Researcher: The target is a putative pre-16S rRNA nuclease from a Sphingomonadales bacterium.

Target sequence: MPRFIALDYGRKRCGIAHSDADGRIALGLDTVETTALMKYLDAYPAWNEVQALILGLPLQANQMPSENAERTLAFGRKLAAKRPQIPIYLMDERFTSVMAHQSLLESGASRNIRRDKGVVDQIAAVILLQDFLEMHHHDRTERLPILAL

Starting binder: DEDFEGLSFSEVLKFYKKLLKALESGGFSDEEVKKQLKFHERVFDIFKKFADDDDDEELAILLKKFLKHLQKLMEFFEEMMKQ

A model of the two together, with the target as the first chain:
Amino acid sequence: MPRFIALDYGRKRCGIAHSDADGRIALGLDTVETTALMKYLDAYPAWNEVQALILGLPLQANQMPSENAERTLAFGRKLAAKRPQIPIYLMDERFTSVMAHQSLLESGASRNIRRDKGVVDQIAAVILLQDFLEMHHHDRTERLPILAL
Amino acid sequence: DEDFEGLSFSEVLKFYKKLLKALESGGFSDEEVKKQLKFHERVFDIFKKFADDDDDEELAILLKKFLKHLQKLMEFFEEMMKQ
């Protein structure tokens, strides 16, 4: 029964993915305004099935936290305080396409993708979650950082 | 992208029919089924637009990774429909 939720936390919008009830496949769930994210999560109906949360960190190439990484961690601490029984894993987004799409969305690039920003955000969250599920299936999540306290 | 250019309307329809059956069989609500169909329809629209204009390298990387995920998703649904 290990369900997982992944968040692609952004300055204006957050992409959200969740798994099936057995943690086998990642599914796009929604995209919400960042200011509405906690309210959205409070309304999620299946928390009793959730074993862990995954929070993507947009670290810079020098491994220093970006400004968005600091906002992401601050949100993560609020979430951990509200749901202390559920660990929050941190995943480095530098090795996924997620970092690239964030830059595109922030710059207001191509008109063709602006109307689909929410879909791109969900795609990123799905990829993040699926990477986690593969690690989990192979018992390799022990090495992922967990948001402290 | 090879998968994107090879998709016909009937292939897209087959994918959505499989998705619908698997989600209903897997205990997903009607609401979740509708969200997943809408999400993947919009993803397909992005793939079609990208095939016409492929000068966005960041989006190409993201979509290529998602194509790999779509294959896993299809395998998952096929496995569920056997049960």

Every structure and outcome here is predicted, not measured.

True or false: with p.Phe39His + p.Ile61Leu + p.His69Phe, the binder is predicted to bind less well than the starting baseline.

Modeller: True, far less well. No reliable pose emerges. Binder Phe39 originally nestles against target Gly28, Val119, Gln122 and Ile123, His69 hydrogen-bonds to target Ala26 and Gln130, and Ile61 is peripheral. No single substitution can be blamed.

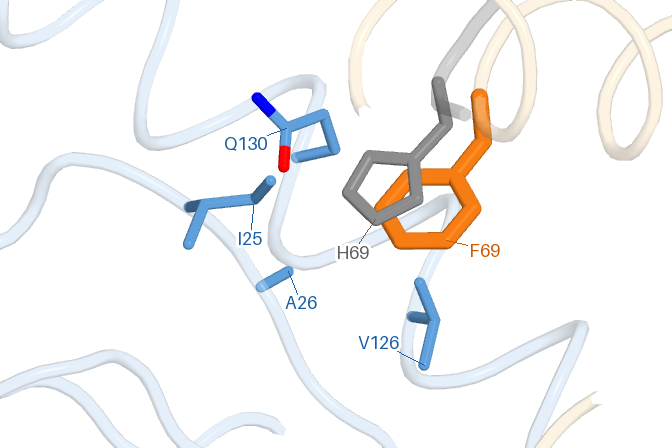
Position 69, p.His69Phe, with the old side chain gray, the new one orange, and target Ile25, Ala26, Val126 and Gln130 blue. Only one of the repeated predictions is pictured each time, with dashes for its possible hydrogen bonds; the description keeps to bonds found in a majority of the models.

Researcher: Would p.Lys49Asp make predicted binding worse or better?

Modeller: Better, and it becomes the baseline. Lys49, on the binder's second helix, pairs with target Asp116 but sits near the positively charged target Arg115. Aspartate makes no lasting contact, so relief of that repulsion may explain the gain.

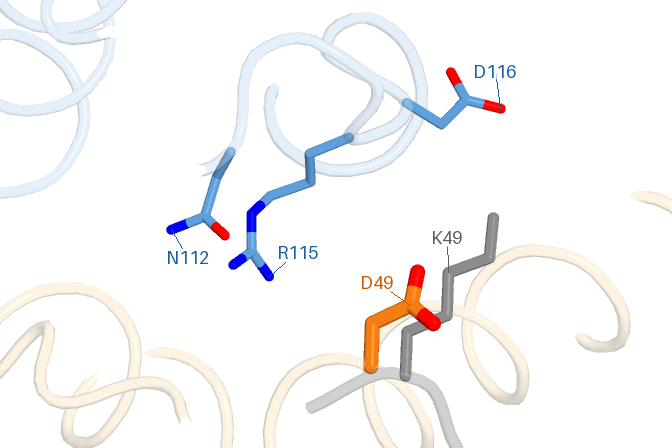
Substitution p.Lys49Asp with target Asn112, Arg115 and Asp116.

Researcher: What's the binding verdict on p.Phe66Met?

Modeller: Favorable: stronger predicted binding, so it carries forward. Phe66, on the binder's third helix, touches target Ile123, Val126 and Ile127, while methionine keeps only Ile123. Binder His69 also loses its hydrogen bond to target Gln130. These contacts don't explain the improvement.

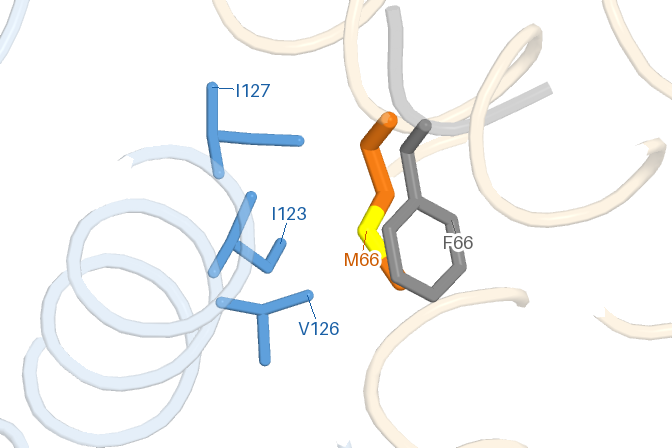
Substitution p.Phe66Met with target Ile123, Val126 and Ile127.

Researcher: True or false: p.Asp53Ser weakens predicted binding relative to the baseline.

Modeller: True. Asp53, in a binder loop, only grazes target Arg111, and serine finds no steady partner. Binder Asp49 even gains a hydrogen bond to target Asn112's backbone, leaving the decline unexplained.

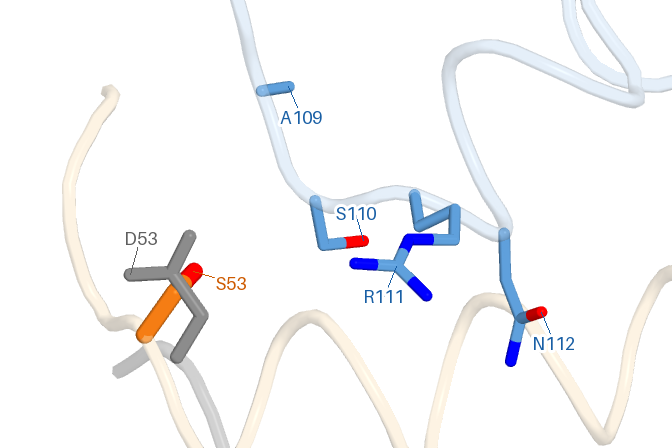
Substitution p.Asp53Ser with target Ala109, Ser110, Arg111 and Asn112.

Researcher: Would p.Phe28Ala + p.Leu62Ala + p.Leu73Asn hurt or help?

Modeller: They hurt predicted binding greatly, leaving no dependable pose. In the baseline, binder Phe28 meets target Leu27, Leu62 meets target Ile123 and Ala124, and Leu73 meets target Ile25. Stripping away so much hydrophobic surface probably undermines the interface.

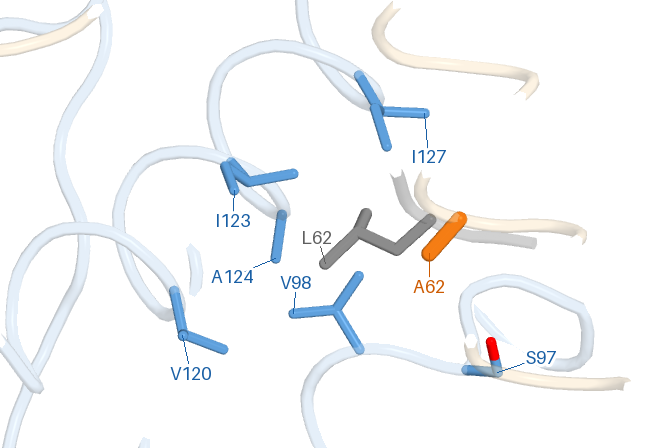
Substitution p.Leu62Ala amid target Ser97, Val120, Ile123, Ala124 and Ile127.

Researcher: What's the verdict on p.Lys35Leu + p.Arg42Leu + p.Phe76Met?

Modeller: Unfavorable: much weaker predicted binding, with placement uncertain. Binder Lys35 only brushes target Leu29, but Arg42 forms a salt bridge with target Asp116, which leucine cannot. Binder Phe76 covers target Asp20, Arg24 and Ile25. Their individual effects are inseparable here.

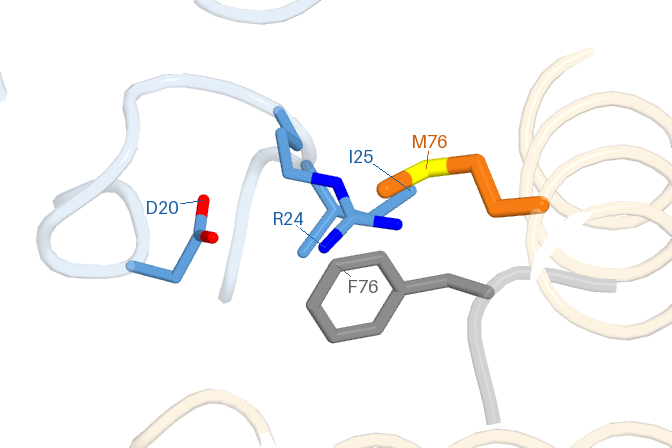
Substitution p.Phe76Met with target Asp20, Arg24 and Ile25.

Researcher: True or false: p.Glu58Asp + p.Leu59Phe + p.Lys72Thr lowers predicted affinity.

Modeller: True. Binder Asp58 adds target Leu104 to its Ala100 contact, and the bulkier Phe59 reaches target Leu104, Asn112, Ile113 and Val120. However, binder Thr72 loses lysine's salt bridge with target Glu134, which may outweigh the extra packing.

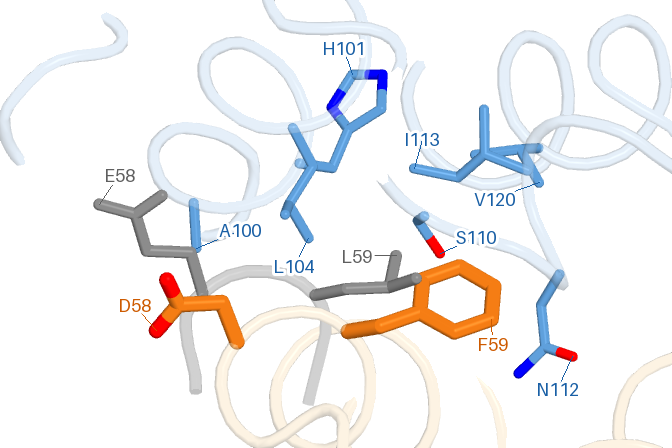
Substitutions p.Leu59Phe + p.Glu58Asp near target Ala100, Leu104, Asn112, Ile113 and Val120.

Researcher: Is predicted binding worse or better with p.Glu79Ala?

Modeller: Worse. Glu79, late in the binder's third helix, forms a salt bridge with target Arg24. Short, uncharged alanine cannot replace it, which is the likely cost.

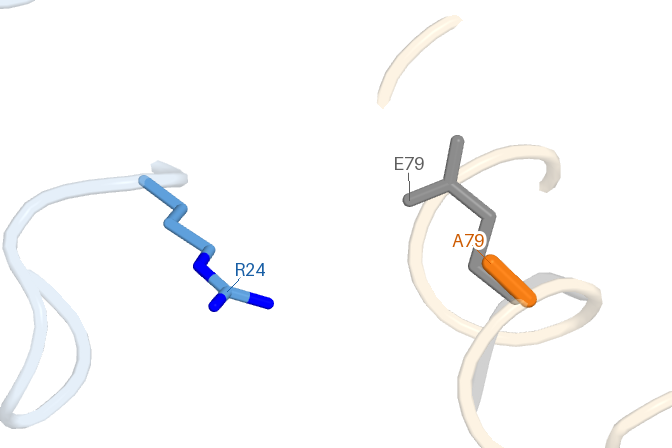
Substitution p.Glu79Ala with target Arg24.

Researcher: And the verdict on p.Asp49Gly + p.His69Val + p.Leu73Lys?

Modeller: Unfavorable: far weaker predicted binding. Binder position 49 stays marginal. Binder Val69 touches target Ile127 and Gln130 but loses histidine's hydrogen bond to target Ala26's backbone. Binder Lys73 takes over that bond, giving up leucine's contact with target Ile25. The exchange apparently doesn't compensate.

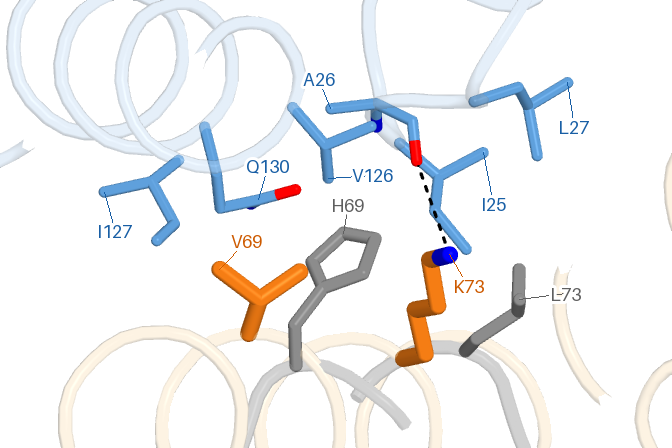
Substitutions p.His69Val + p.Leu73Lys near target Ile25, Ala26, Ile127 and Gln130.

Researcher: True or false: predicted binding falls below the baseline with p.Phe39Leu.

Modeller: True, far below, and no convincing pose remains. Phe39, on the binder's second helix, spans target Gly28, Val119, Gln122, Ile123 and Val126. Leucine is also hydrophobic, so the ring's size and shape probably matter.

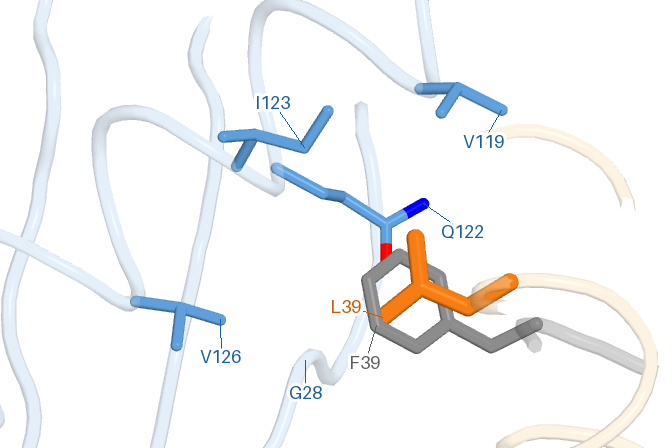
Substitution p.Phe39Leu with target Gly28, Val119, Gln122, Ile123 and Val126.

Researcher: Would p.Asp53Asn make predicted binding worse or better?

Modeller: Neither, so the baseline stays. Like serine, asparagine loses the faint contact with target Arg111. It is uncharged but shaped like aspartate, suggesting this binder loop position doesn't need the charge.

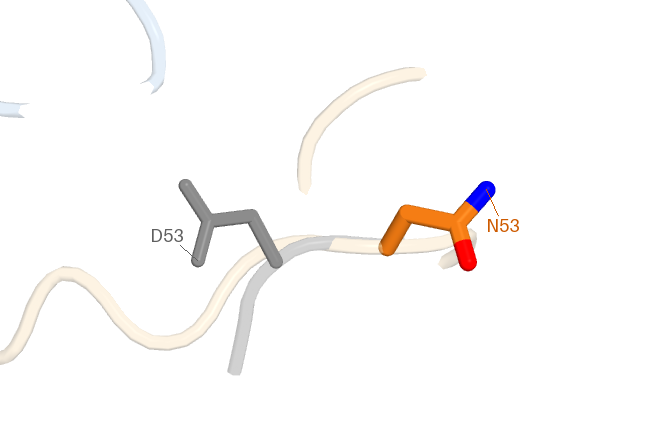
Substitution p.Asp53Asn, with the old binder laid onto the new pose and no target residue close enough to draw.

Researcher: What's the verdict on p.Gln36Tyr?

Modeller: Unfavorable: much weaker predicted binding. Gln36, on the binder's second helix, lies against target Leu27 and hydrogen-bonds to target Gly28's backbone. Tyrosine keeps the packing but loses the bond, and binder Phe39 leaves target Val119. The slimmer amide seems better suited to this strand.

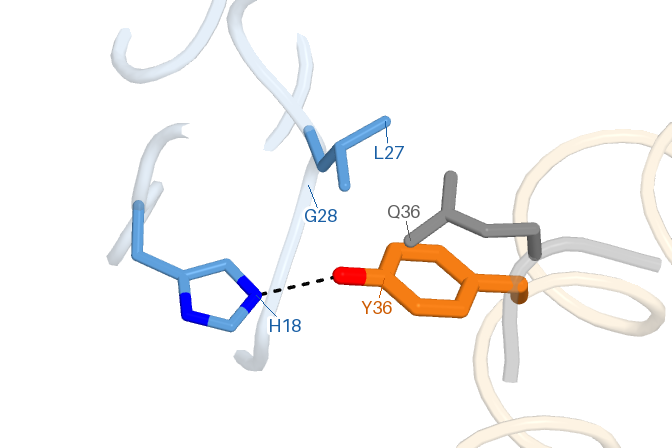
Substitution p.Gln36Tyr with target His18, Leu27 and Gly28.

Researcher: True or false: p.Phe39Thr reduces predicted affinity.

Modeller: True, sharply. Threonine merely skims target Val119 and Gln122. The binder shifts, and its Phe28 and Leu62 lose hydrophobic contacts too. Together with the leucine result, this suggests the ring anchors the pose.

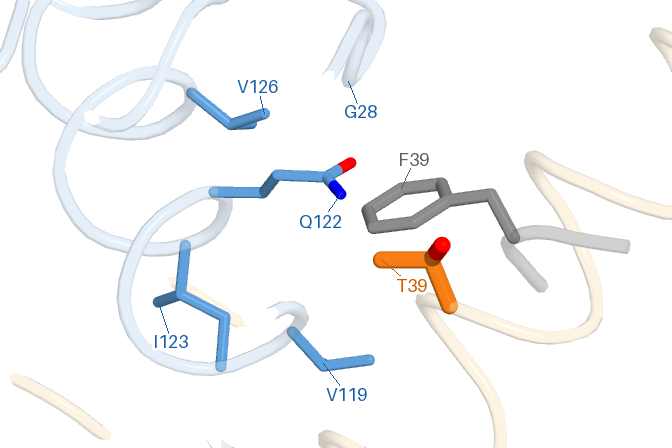
Substitution p.Phe39Thr with target Gly28, Val119, Gln122, Ile123 and Val126.

Researcher: Would p.Asp56Ala worsen or improve predicted binding?

Modeller: It worsens it greatly, with no trustworthy pose. Asp56, in a binder loop, hardly reaches target Leu104 and Ser110, so contacts don't explain this. An effect on loop shape is possible.

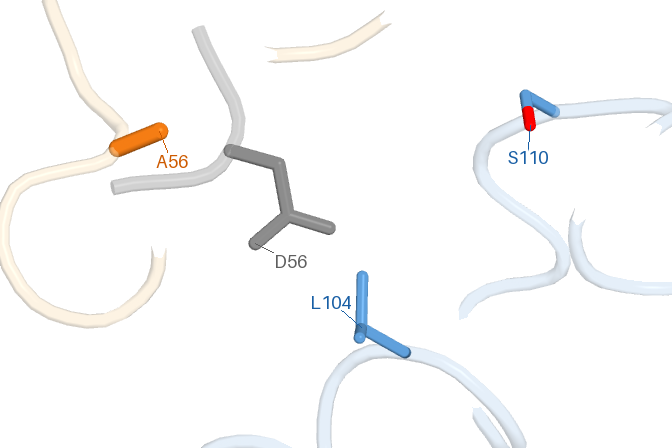
Substitution p.Asp56Ala with target Leu104 and Ser110.

Researcher: What's the verdict on p.Leu62Glu?

Modeller: Unfavorable: far weaker predicted binding, without a settled pose. Leu62, on the binder's third helix, rests on target Ile123 and Ala124. Burying a charge against that nonpolar surface is probably costly.

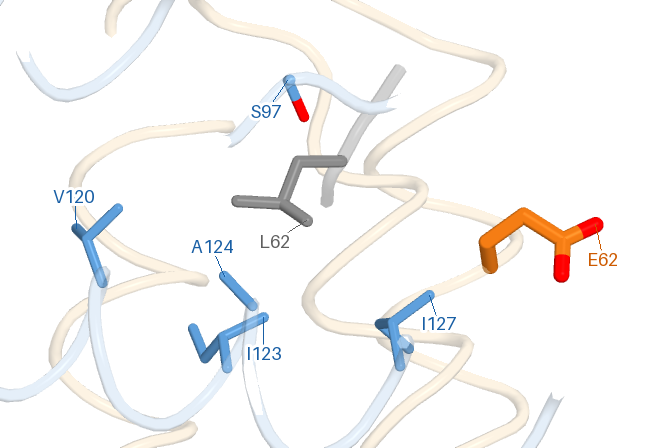
Substitution p.Leu62Glu laid onto the earlier pose, with target Ser97, Val120, Ile123, Ala124 and Ile127.

Researcher: True or false: p.His69Phe alone weakens predicted binding.

Modeller: True, severely, and the pose becomes uncertain. Binder His69 fits among target Ile25, Ala26, Val126 and Gln130, hydrogen-bonding to Ala26's backbone. Phenylalanine's ring cannot make that bond, a likely reason for the loss.

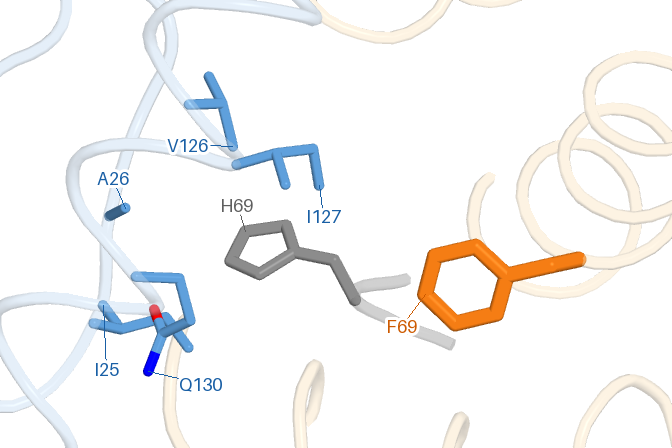
Substitution p.His69Phe laid onto the earlier pose, with target Ile25, Ala26, Val126, Ile127 and Gln130.

Researcher: Would p.Val43Ala + p.Asp56Pro + p.Ile61Tyr make predicted binding worse or better?

Modeller: Better, and this design becomes the baseline. The smaller binder Ala43 still touches target Ile123, while Pro56 and Tyr61 make no steady contact. The pose shifts: binder Glu32 gains target Leu27, Lys35 hydrogen-bonds to target Leu29's backbone, and Ile46 reaches target Ile113, although Phe28, Phe39 and Leu62 shed some contacts. Reseating may explain the gain, but no substitution earns individual credit. Evidently position 56 needn't be aspartate.

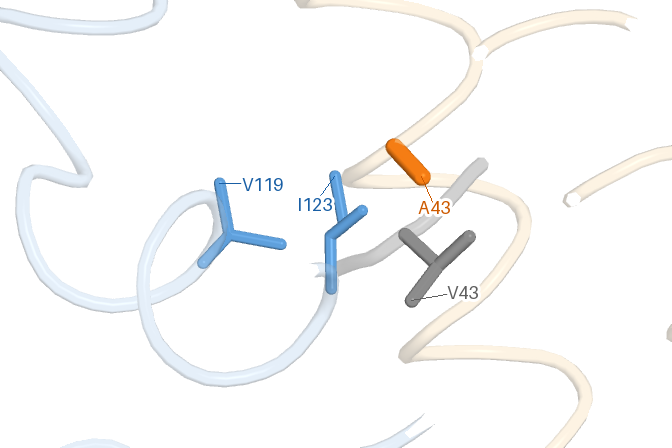
Substitution p.Val43Ala with target Val119 and Ile123.

Researcher: What's the verdict on p.Phe39Tyr + p.Arg42Val + p.Phe76Val?

Modeller: Unfavorable: much weaker predicted binding. Binder Tyr39 hydrogen-bonds to target Gln122 but leaves Ile123 and Val126. Binder Val42 cannot keep the salt bridge with target Asp116, and Val76 loses target Asp20. The bridge from binder Lys72 to target Glu134 also disappears. Any of these losses could contribute.

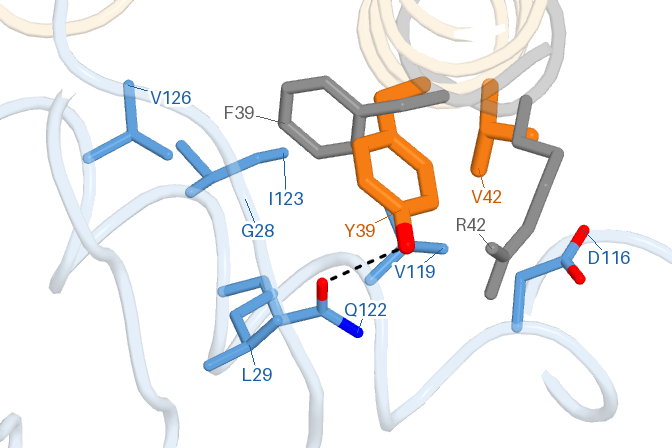
Substitutions p.Phe39Tyr + p.Arg42Val near target Gly28, Asp116, Val119, Gln122, Ile123 and Val126.

Researcher: Which design is best overall?

Modeller: The one carrying p.Val43Ala + p.Lys49Asp + p.Asp56Pro + p.Ile61Tyr + p.Phe66Met. It has a confidently modelled interface and far better predicted binding than the start.

Final binder: DEDFEGLSFSEVLKFYKKLLKALESGGFSDEEVKKQLKFHERAFDIFKDFADDDDPEELAYLLKKMLKHLQKLMEFFEEMMKQ

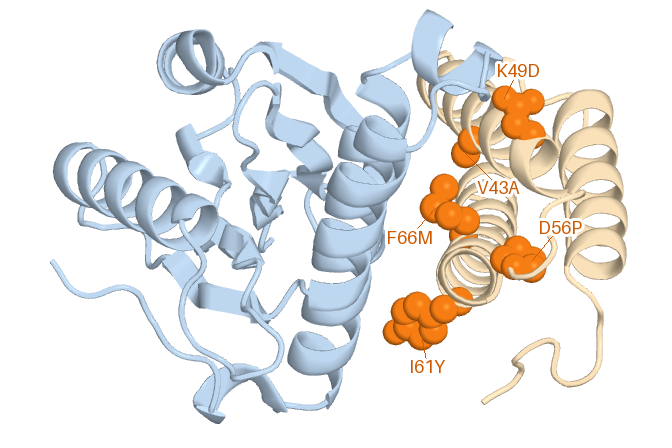
The final complex, with the target pale blue, the binder pale orange, and changed side chains as orange spheres.

Researcher: What does this target want from a binder?

Modeller: The predictions favor hydrophobic coverage of the target helix bearing Val119, Ile123, Val126 and Ile127, using phenylalanine at binder position 39, leucine at 62 and methionine at 66. They also favor binder Gln36 and His69, which hydrogen-bond to the target's backbone at Gly28 and Ala26.

Around that core, binder Glu79 pairs usefully with target Arg24, and aspartate is preferred to lysine at binder position 49. Binder Arg42 and Lys72, opposite target Asp116 and Glu134, and Phe76, over target Ile25, look worth keeping, though they change only in combinations.

The predictions argue against shrinking binder position 39, charging 62, or placing tyrosine at 36 or phenylalanine at 69. Binder loop positions 53 and 56 also deserve care, since substitutions there can weaken predicted binding despite scarcely touching the target.